The target was a TadE-like protein from Frankiaceae.

Target sequence: MLLVVIQFALWAHASHVAASAARGGADAARVYGAAPTAGDDAARLILAQLGGTVLTGTGVQLDRRPETVTVTVTGNAVSLLPGISLPVTGHATGTLERPTP

Starting nanobody, numbered sequentially along the chain: QVQLQESGGGLVQAGGSLRLSCAASGTTYIVVISGWYRQAPGKQREWVAGINFYGKIEYADFVKGRFTISRDNAKNTVFLQMNSLKPEDTAVYYCNRLIYRGGRVYIPWGKGTQVTVSS

Modelled complex:
Amino acid sequence: MLLVVIQFALWAHASHVAASAARGGADAARVYGAAPTAGDDAARLILAQLGGTVLTGTGVQLDRRPETVTVTVTGNAVSLLPGISLPVTGHATGTLERPTP
Amino acid sequence: QVQLQESGGGLVQAGGSLRLSCAASGTTYIVVISGWYRQAPGKQREWVAGINFYGKIEYADFVKGRFTISRDNAKNTVFLQMNSLKPEDTAVYYCNRLIYRGGRVYIPWGKGTQVTVSS
């Protein structure tokens, strides 16, 4: 039905936005010498720029390990059906940039 | 293709000022974050300042109010005003940007401009 197709498109777009925000956050956070908040700022700006009407209840979490950083973006896709929650998650891992020898 | 070019570097006496510019060329894109970095000889590259899409500005602690980042969106240019320069500020200064284009994230870097502060 037309409603199901539209709902899938909204969910797919929200999932893409979450994944893009996670990738952007990881790309920013992995830069050697980056500000401590660079990953969070990048992810949240990407969410605001791309996801304004398709995502709600967004969260950004960074997990920094000795050699990697993982950014997880969570949220809910806008639902055409009242009372239904459509969670989406995006995550991306970047290898921490090393100083040039 | 986005290309960044720094300018405004040079030799200056301690206590002097320089204004660096980072001009971007290329097609239209969304700039999420613009940043300034520096790398002194024998040292690792370090972040200096950044300005995000909403205009929120952050500085590294060593800046201590001496540098000011700003931007001119009409000219697609970001500036770093450096005042009260010290010999330890001597480095190659780079700019970068985190951009969205075609649904992808890119982080282009400039080629760098030399800043030398003599005592």
């Amino acid at each position: 039905m037309l409603l199901v197709v539209i709902q899938f498109a909204l969910w797919a777009h929200a999932s893409h936005v979450a994944a893009s925000a996670a990738r952007g956050g990881a790309d920013a956070a992995r830069v050697y010498g980056a500000a401590p908040t660079a990953g969070d700022d990048a992810a949240r700006l990407i969410l605001a720029q791309l996801g304004g009407t398709v995502l709600t209840g967004t969260g950004v979490q960074l997990d920094r390990r000795p050699e990697t950083v993982t950014v997880t973006v969570t949220g809910n896709a806008v639902s055409l059906l009242p009372g239904i929650s459509l969670p989406v998650t995006g995550h991306a891992t970047g290898t921490l940039e090393r100083p040039t020898p | 293709q986005v290309q960044l070019q720094e300018s405004g570097g040079g030799l200056v006496q301690a206590g002097g000022s320089l204004r660096l510019s980072c001009a971007a060329s290329g097609t239209t894109y969304i700039v999420v974050i613009s940043g300034w970095y520096r790398q002194a000889p024998g040292k690792q590259r370090e972040w200096v300042a950044g300005i995000n899409f909403y205009g929120k500005i952050e500085y590294a602690d060593f800046v201590k109010g001496r540098f000011t980042i700003s931007r001119d969106n009409a000219k697609n240019t970001v500036f770093l005003q450096m005042n009260s320069l010290k010999p330890e500020d001597t480095a190659v200064y780079y700019c970068n940007r985190l951009i969205y284009r075609g649904g992808r994230v890119y982080i282009p870097w400039g080629k760098g401009t030399q800043v030398t502060v003599s005592s």

All structures and effects on binding described here came from calculation, and none was measured.

The first step put leucine in place of Phe53 and arginine in place of Tyr54, both in the binder's CDR2. Predicted binding was essentially unchanged, so the starting design remained the baseline. Leu53 lay against target Leu45 and Gln49 as phenylalanine had, and Arg54 still reached Leu45, suggesting that aliphatic carbon could stand in for the rings here.

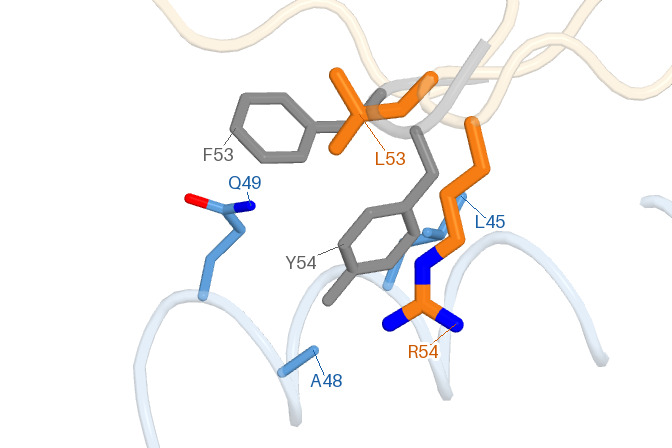
Leucine in place of Phe53 and arginine in place of Tyr54 by target Leu45, Ala48 and Gln49, with old side chains gray, new ones orange and target residues blue. Throughout, dashed lines are the polar contacts of just the one model drawn; the text counts only contacts that most of the models share.

Methionine in place of Ile30 in CDR1, with leucine in place of Gly103 in CDR3, also tied with the baseline in silico and was not kept. Met30 added target Leu45 to the existing Gln49 contact, without evident benefit. Position 103 only grazed target His16 and Ser20 with either residue.

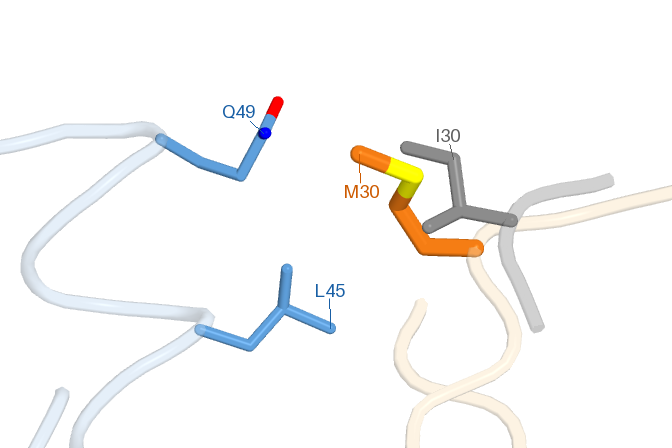
Methionine in place of Ile30 by target Leu45 and Gln49, with the old binder overlaid on the new pose.

Next came leucine in place of Tyr54 and threonine in place of Val105 in CDR3. The calculation showed no preference, and the baseline stood. Position 54 lost its hold on target Leu45, while the more polar Thr105 merely brushed target Gly24, Asp27 and Ala28, where valine had rested against Gly24 and Asp27. Neither original contact seemed essential.

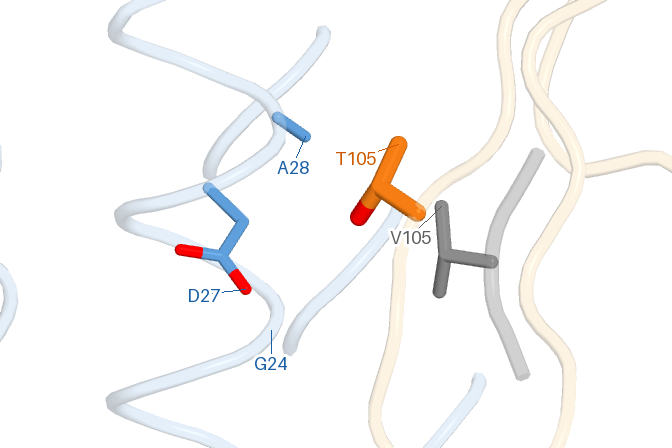
Threonine in place of Val105 by target Gly24, Asp27 and Ala28, with the old binder overlaid on the new pose.

The fourth step combined asparagine in place of Tyr54, phenylalanine in place of Glu58 and isoleucine in place of Leu98. This better predicted binder became the baseline. In CDR2, Glu58 had hydrogen-bonded to target Thr37 but sat near the like-charged Asp41. Phe58 packed against Thr37 instead, plausibly relieving repulsion. Asn54 gave up target Leu45, which binder Tyr100 now reached, and Ile98 in CDR3 stayed on target Ala28. The mutations' separate contributions were not resolved.

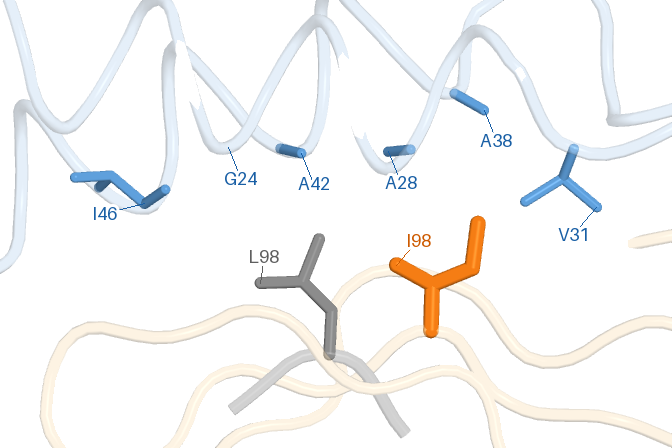
Isoleucine in place of Leu98 among target Gly24, Ala28, Val31, Ala38, Ala42 and Ile46.

Valine in place of Ile30 and serine in place of Phe53 gave a predicted loss and were discarded. Ile30 had by now spanned target Leu45 and Gln49, but the shorter valine reached only Leu45. Phe53 had covered target Asp41 and Leu45, whereas serine hardly met Leu45. Reduced coverage of this helix probably explained the loss.

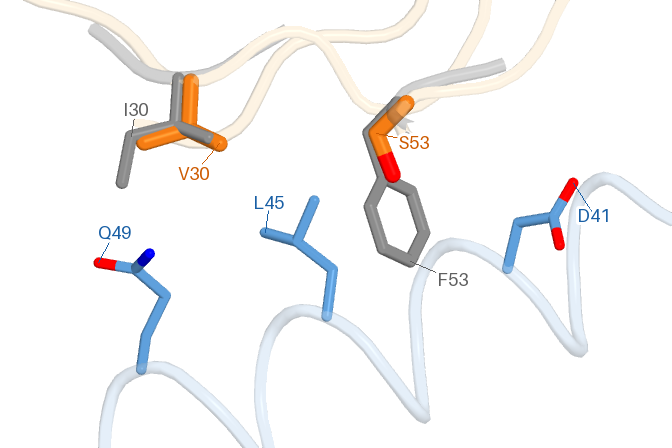
Valine in place of Ile30 and serine in place of Phe53 by target Asp41, Leu45 and Gln49.

The sixth step introduced tyrosine in place of Ile30, leucine in place of Val32 and lysine in place of Asn52. It was strongly disfavored by the calculation and dropped. In the baseline, these positions lay along target Asp41, Ala42, Leu45 and Gln49, with Asn52 hydrogen-bonded to Asp41. The larger side chains may have crowded the helix, but the variant could not be placed reliably, leaving the cause uncertain.

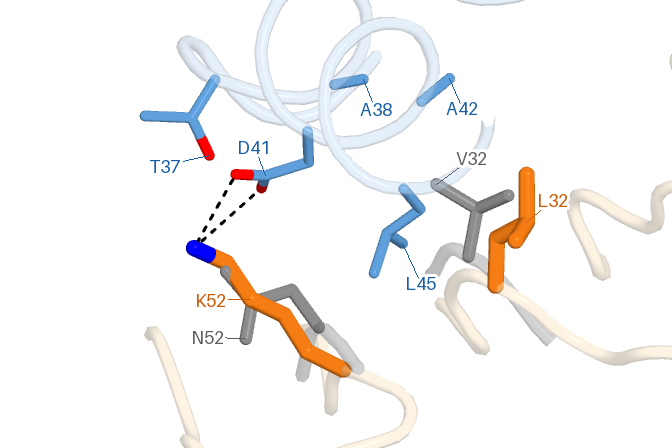
Leucine in place of Val32 and lysine in place of Asn52 by target Thr37, Ala38, Asp41, Ala42 and Leu45.

With serine in place of Asn52, tyrosine in place of Phe53 and glutamine in place of Ile107, the design underperformed badly in silico and was set aside. Local contacts explained little: Ser52 still hydrogen-bonded to target Asp41, Tyr53 covered Asp41 and Leu45, and Gln107 in CDR3 met target Val31, although its amide was presumably less suited to that nonpolar partner. Elsewhere, binder Gln44 lost its hydrogen bond to target Tyr32, and binder Tyr100 left Leu45.

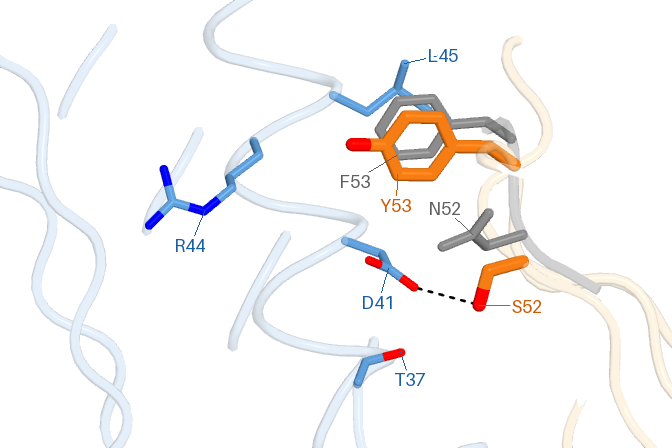
Tyrosine in place of Phe53 and serine in place of Asn52 by target Thr37, Asp41, Arg44 and Leu45.

The eighth step put lysine in place of Phe53, phenylalanine in place of Ile98 and arginine in place of Tyr100. The predicted loss was large, and the baseline stayed. The original residues had covered target Ala28, Asp41, Leu45 and Ile46, a mostly nonpolar surface. New charges or extra bulk at position 98 could have disrupted that fit, but no dependable model of the complex emerged.

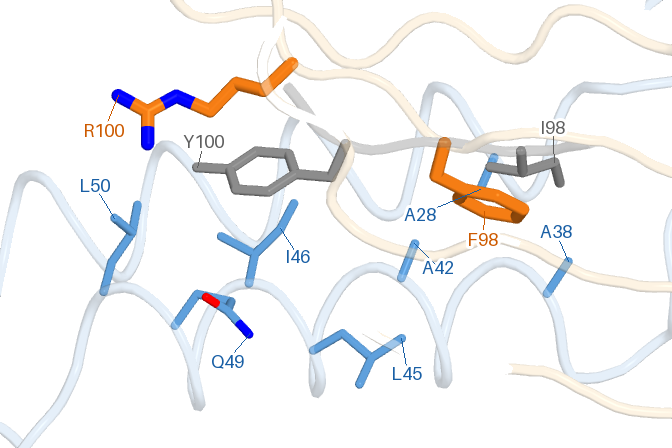
Arginine in place of Tyr100 and phenylalanine in place of Ile98 by target residues including Ala28, Leu45 and Ile46.

Isoleucine in place of Val32, paired with valine in place of Phe53, was inferior by the score and was not retained. Ile32 preserved the contacts with target Asp41, Ala42 and Leu45, while Val53 lost Asp41 and only skimmed Leu45. The missing ring may have outweighed a new hydrogen bond from binder Gln39 to the backbone of target Pro101.

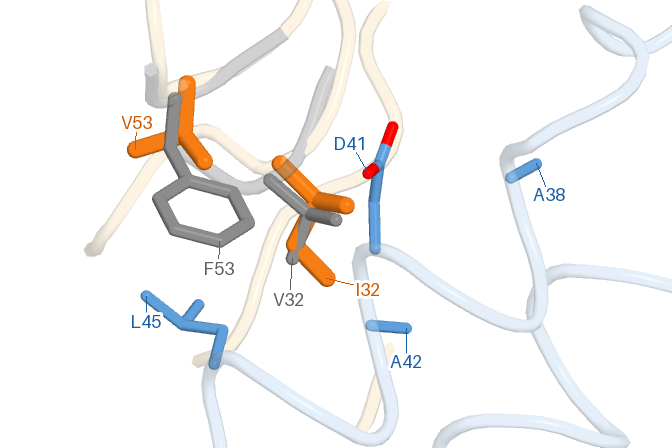
Isoleucine in place of Val32 and valine in place of Phe53 by target Ala38, Asp41, Ala42 and Leu45.

The tenth step tested glutamine in place of Ile33 in CDR1 and isoleucine in place of Val105. The pair outperformed the baseline in silico and was carried forward. Ile33 had leaned on target Ala38 and Asp41, whereas Gln33 lay against Ala35 in the target's loop and hydrogen-bonded to its backbone. Ile105 extended valine's contact with target Gly24 to Asp27. Either change could have helped, even as binder Trp47 lost contact with target Pro36.

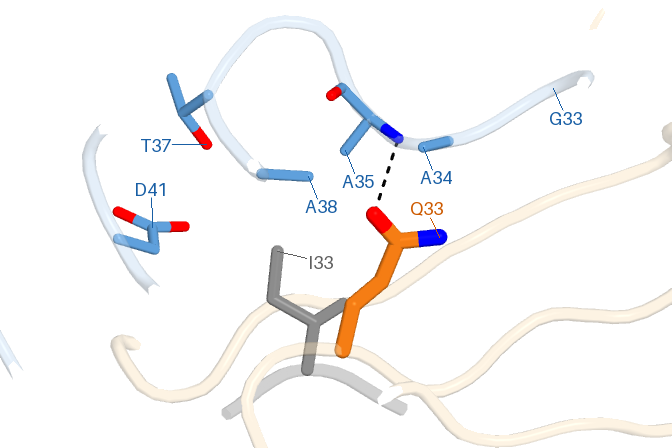
Glutamine in place of Ile33 by target Gly33, Ala34, Ala35, Thr37, Ala38 and Asp41.

Leucine in place of Val32 and valine in place of Ile105 left predicted binding about level and were not adopted. Leu32 kept target Ala42 and Leu45 but lost Asp41, and Val105 this time held both Gly24 and Asp27 of the target. Hydrogen bonds appeared from binder Gln33 to the backbone of target Gly33, and between the backbone of binder Trp47 and target Tyr32. Both mutated positions seemed to tolerate modest aliphatic changes.

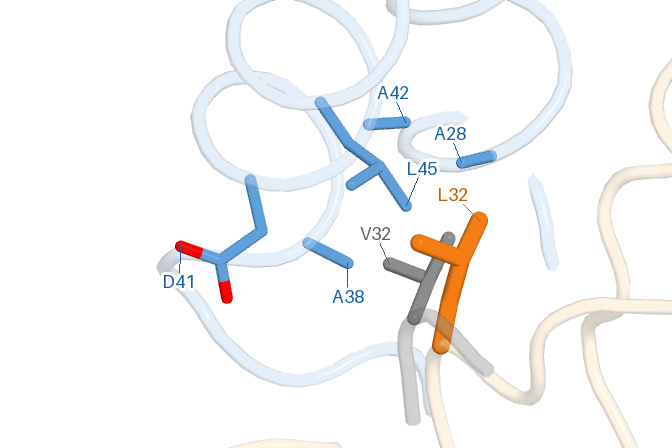
Leucine in place of Val32 by target Ala28, Ala38, Asp41, Ala42 and Leu45.

Serine in place of Gln33, together with asparagine in place of Phe53, yielded a poorer predicted binder, so the baseline remained. Serine, apparently too short, lost the hydrogen bond to target Ala35 and found no lasting partner. Asn53 made only glancing contact with target Asp41 and Leu45. New hydrogen bonds from binder Gln39 to the backbone of target Thr100 and Pro101 evidently did not compensate.

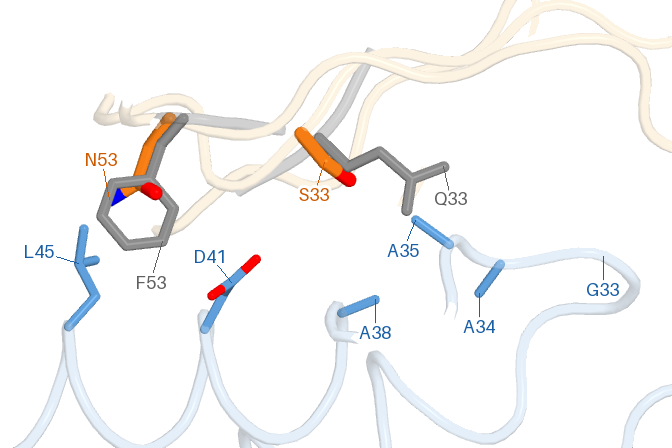
Serine in place of Gln33 and asparagine in place of Phe53 by target Gly33, Ala34, Ala35, Ala38, Asp41 and Leu45.

The thirteenth step, leucine in place of Phe58 and tyrosine in place of Ile107, was equivalent by the score and was not kept. Position 58 moved from target Ala35 and Pro36 to Thr37, while Tyr107 held target Val31 and added Ala34. Surrounding changes may have cancelled out: binder Tyr37 gained a hydrogen bond to the Ala35 backbone, for example, while binder Ile98 lost target Ala28.

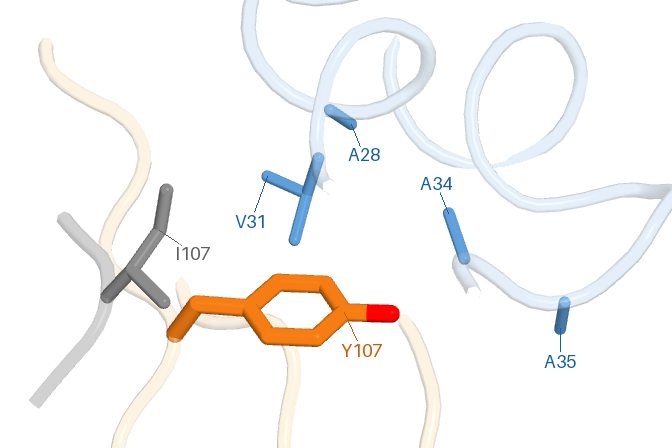
Tyrosine in place of Ile107 by target Ala28, Val31, Ala34 and Ala35.

Phenylalanine in place of Tyr100 and leucine in place of Arg101, both in CDR3, were favored by the calculation and entered the baseline. Phe100 kept target Ile46 but lost Gln49, and neither residue at 101 engaged the target steadily, so local contacts did not explain the gain. Hydrogen bonds formed elsewhere may have contributed, linking binder Gln33, Gln39 and the Arg45 backbone to the target backbone at Gly33, Pro101 and Thr100, respectively.

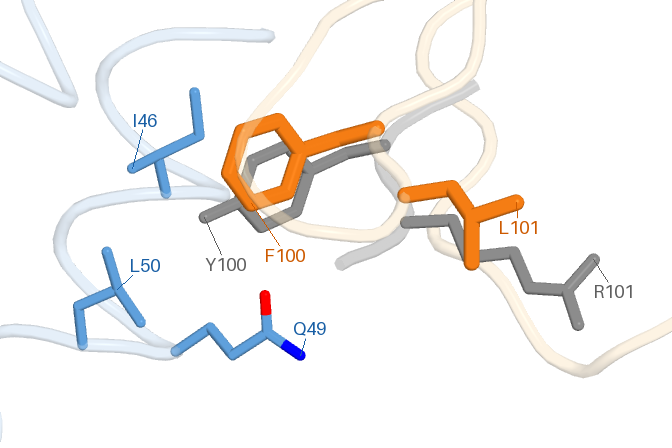
Phenylalanine in place of Tyr100 and leucine in place of Arg101, with target Ile46, Gln49 and Leu50.

The fifteenth step put tyrosine in place of Phe100 and glutamine in place of Tyr106. A predicted gain made this the new baseline. Either ring at 100 rested on target Ile46, and position 106 had no persistent target contact before or after, so the contacts offered no explanation. With Tyr100 restored, the net gain over these two steps lay with Leu101 and Gln106 together, perhaps through an effect on the shape of CDR3.

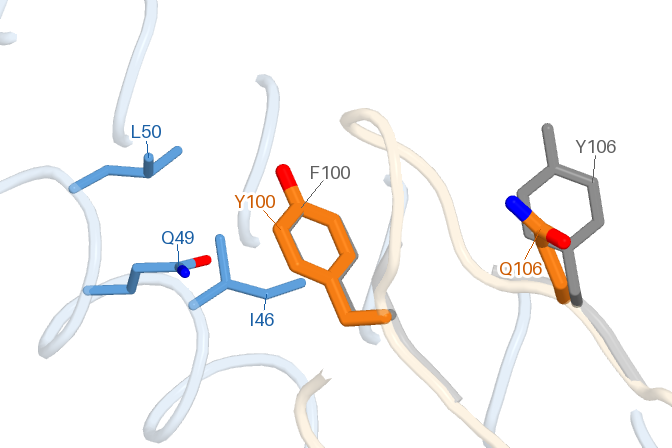
Tyrosine in place of Phe100 and glutamine in place of Tyr106, with target Ile46, Gln49 and Leu50.

Leucine in place of Phe53 and serine in place of Ile98 underperformed in silico and were dropped. Leu53 kept target Asp41 but lost Leu45. Ile98 had bridged target Ala28 and Val31, whereas the small, polar serine scarcely reached Val31. Binder Asn52 switched its hydrogen bond from target Asp41 to Thr37, and binder Gln33 lost its bond to target Gly33. Lost nonpolar packing was a likely cause, although Leu53 had been tolerated in the first step, where it retained Leu45.

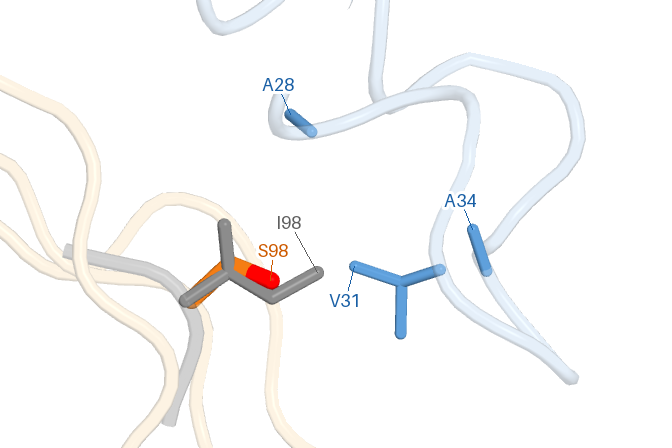
Serine in place of Ile98 by target Ala28, Val31 and Ala34.

Tyrosine in place of Ile30, glutamate in place of Gln33 and valine in place of Ile98 produced a far poorer predicted binder, which was not kept. Tyr30 retained target Leu45 and Gln49 and added a hydrogen bond to Gln49. Glu33 traded the loop backbone for a hydrogen bond to target Thr37, bringing its negative charge near Asp41. Val98 lost target Val31 and only brushed Ala28. The binder shifted, and its Tyr37 and Trp47 lost their hydrogen bonds to target Tyr32. Repulsion and looser packing may both have contributed.

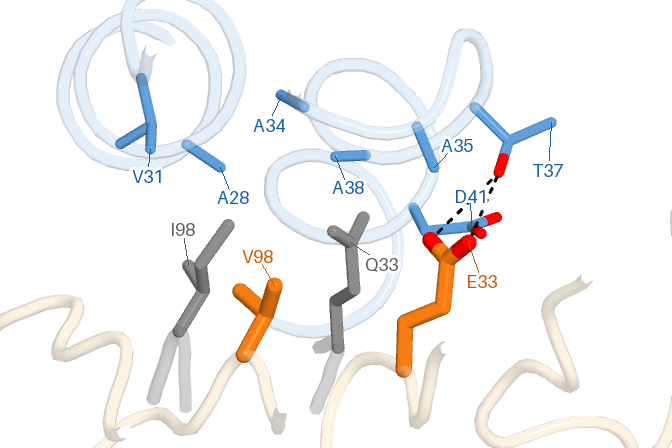
Glutamate in place of Gln33 and valine in place of Ile98 by target residues including Ala28, Val31, Thr37 and Asp41.

The best design came from the fifteenth step and carried the new residues Gln33, Asn54, Phe58, Ile98, Leu101, Ile105 and Gln106. It was far superior to the start by the score, and its interface was predicted with confidence.

Final sequence: QVQLQESGGGLVQAGGSLRLSCAASGTTYIVVQSGWYRQAPGKQREWVAGINFNGKIFYADFVKGRFTISRDNAKNTVFLQMNSLKPEDTAVYYCNRIIYLGGRIQIPWGKGTQVTVSS

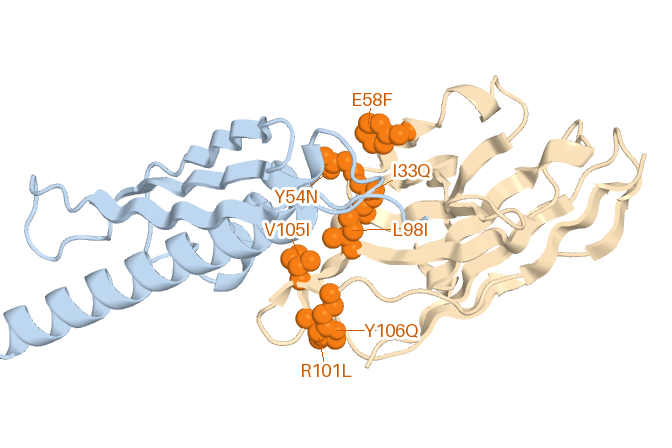
The whole final complex, with the target pale blue, the binder pale orange and side chains that differ from the start shown as orange spheres.

Overall, the predictions favored nonpolar coverage of the target's helices combined with hydrogen bonds to its loop, although no mutation was tested alone. Along one helix, they favored binder Ile30 on target Leu45 and Gln49, an aliphatic residue at 32 on Ala42, Phe53 on Asp41 and Leu45, and an aromatic ring at 100 on Ile46. Nearby, they favored a medium-sized aliphatic side chain at 98 on target Ala28 and Val31, flanked by hydrophobic residues at 105 and 107. Around target Asp41, the preferred binder residues were neutral, with Asn52 supplying a hydrogen bond and phenylalanine or leucine at 58. Binder Gln33 bonded to the target backbone at Gly33 and Ala35, while framework Tyr37 and Trp47 held target Tyr32.

The predictions favored avoiding acidic residues at binder positions 33 and 58, small or polar residues at 53, a shortened side chain at 98, and simultaneous enlargement of 30, 32 and 52. They also suggested that CDR3 positions without steady target contact, such as 101 and 106, were worth varying.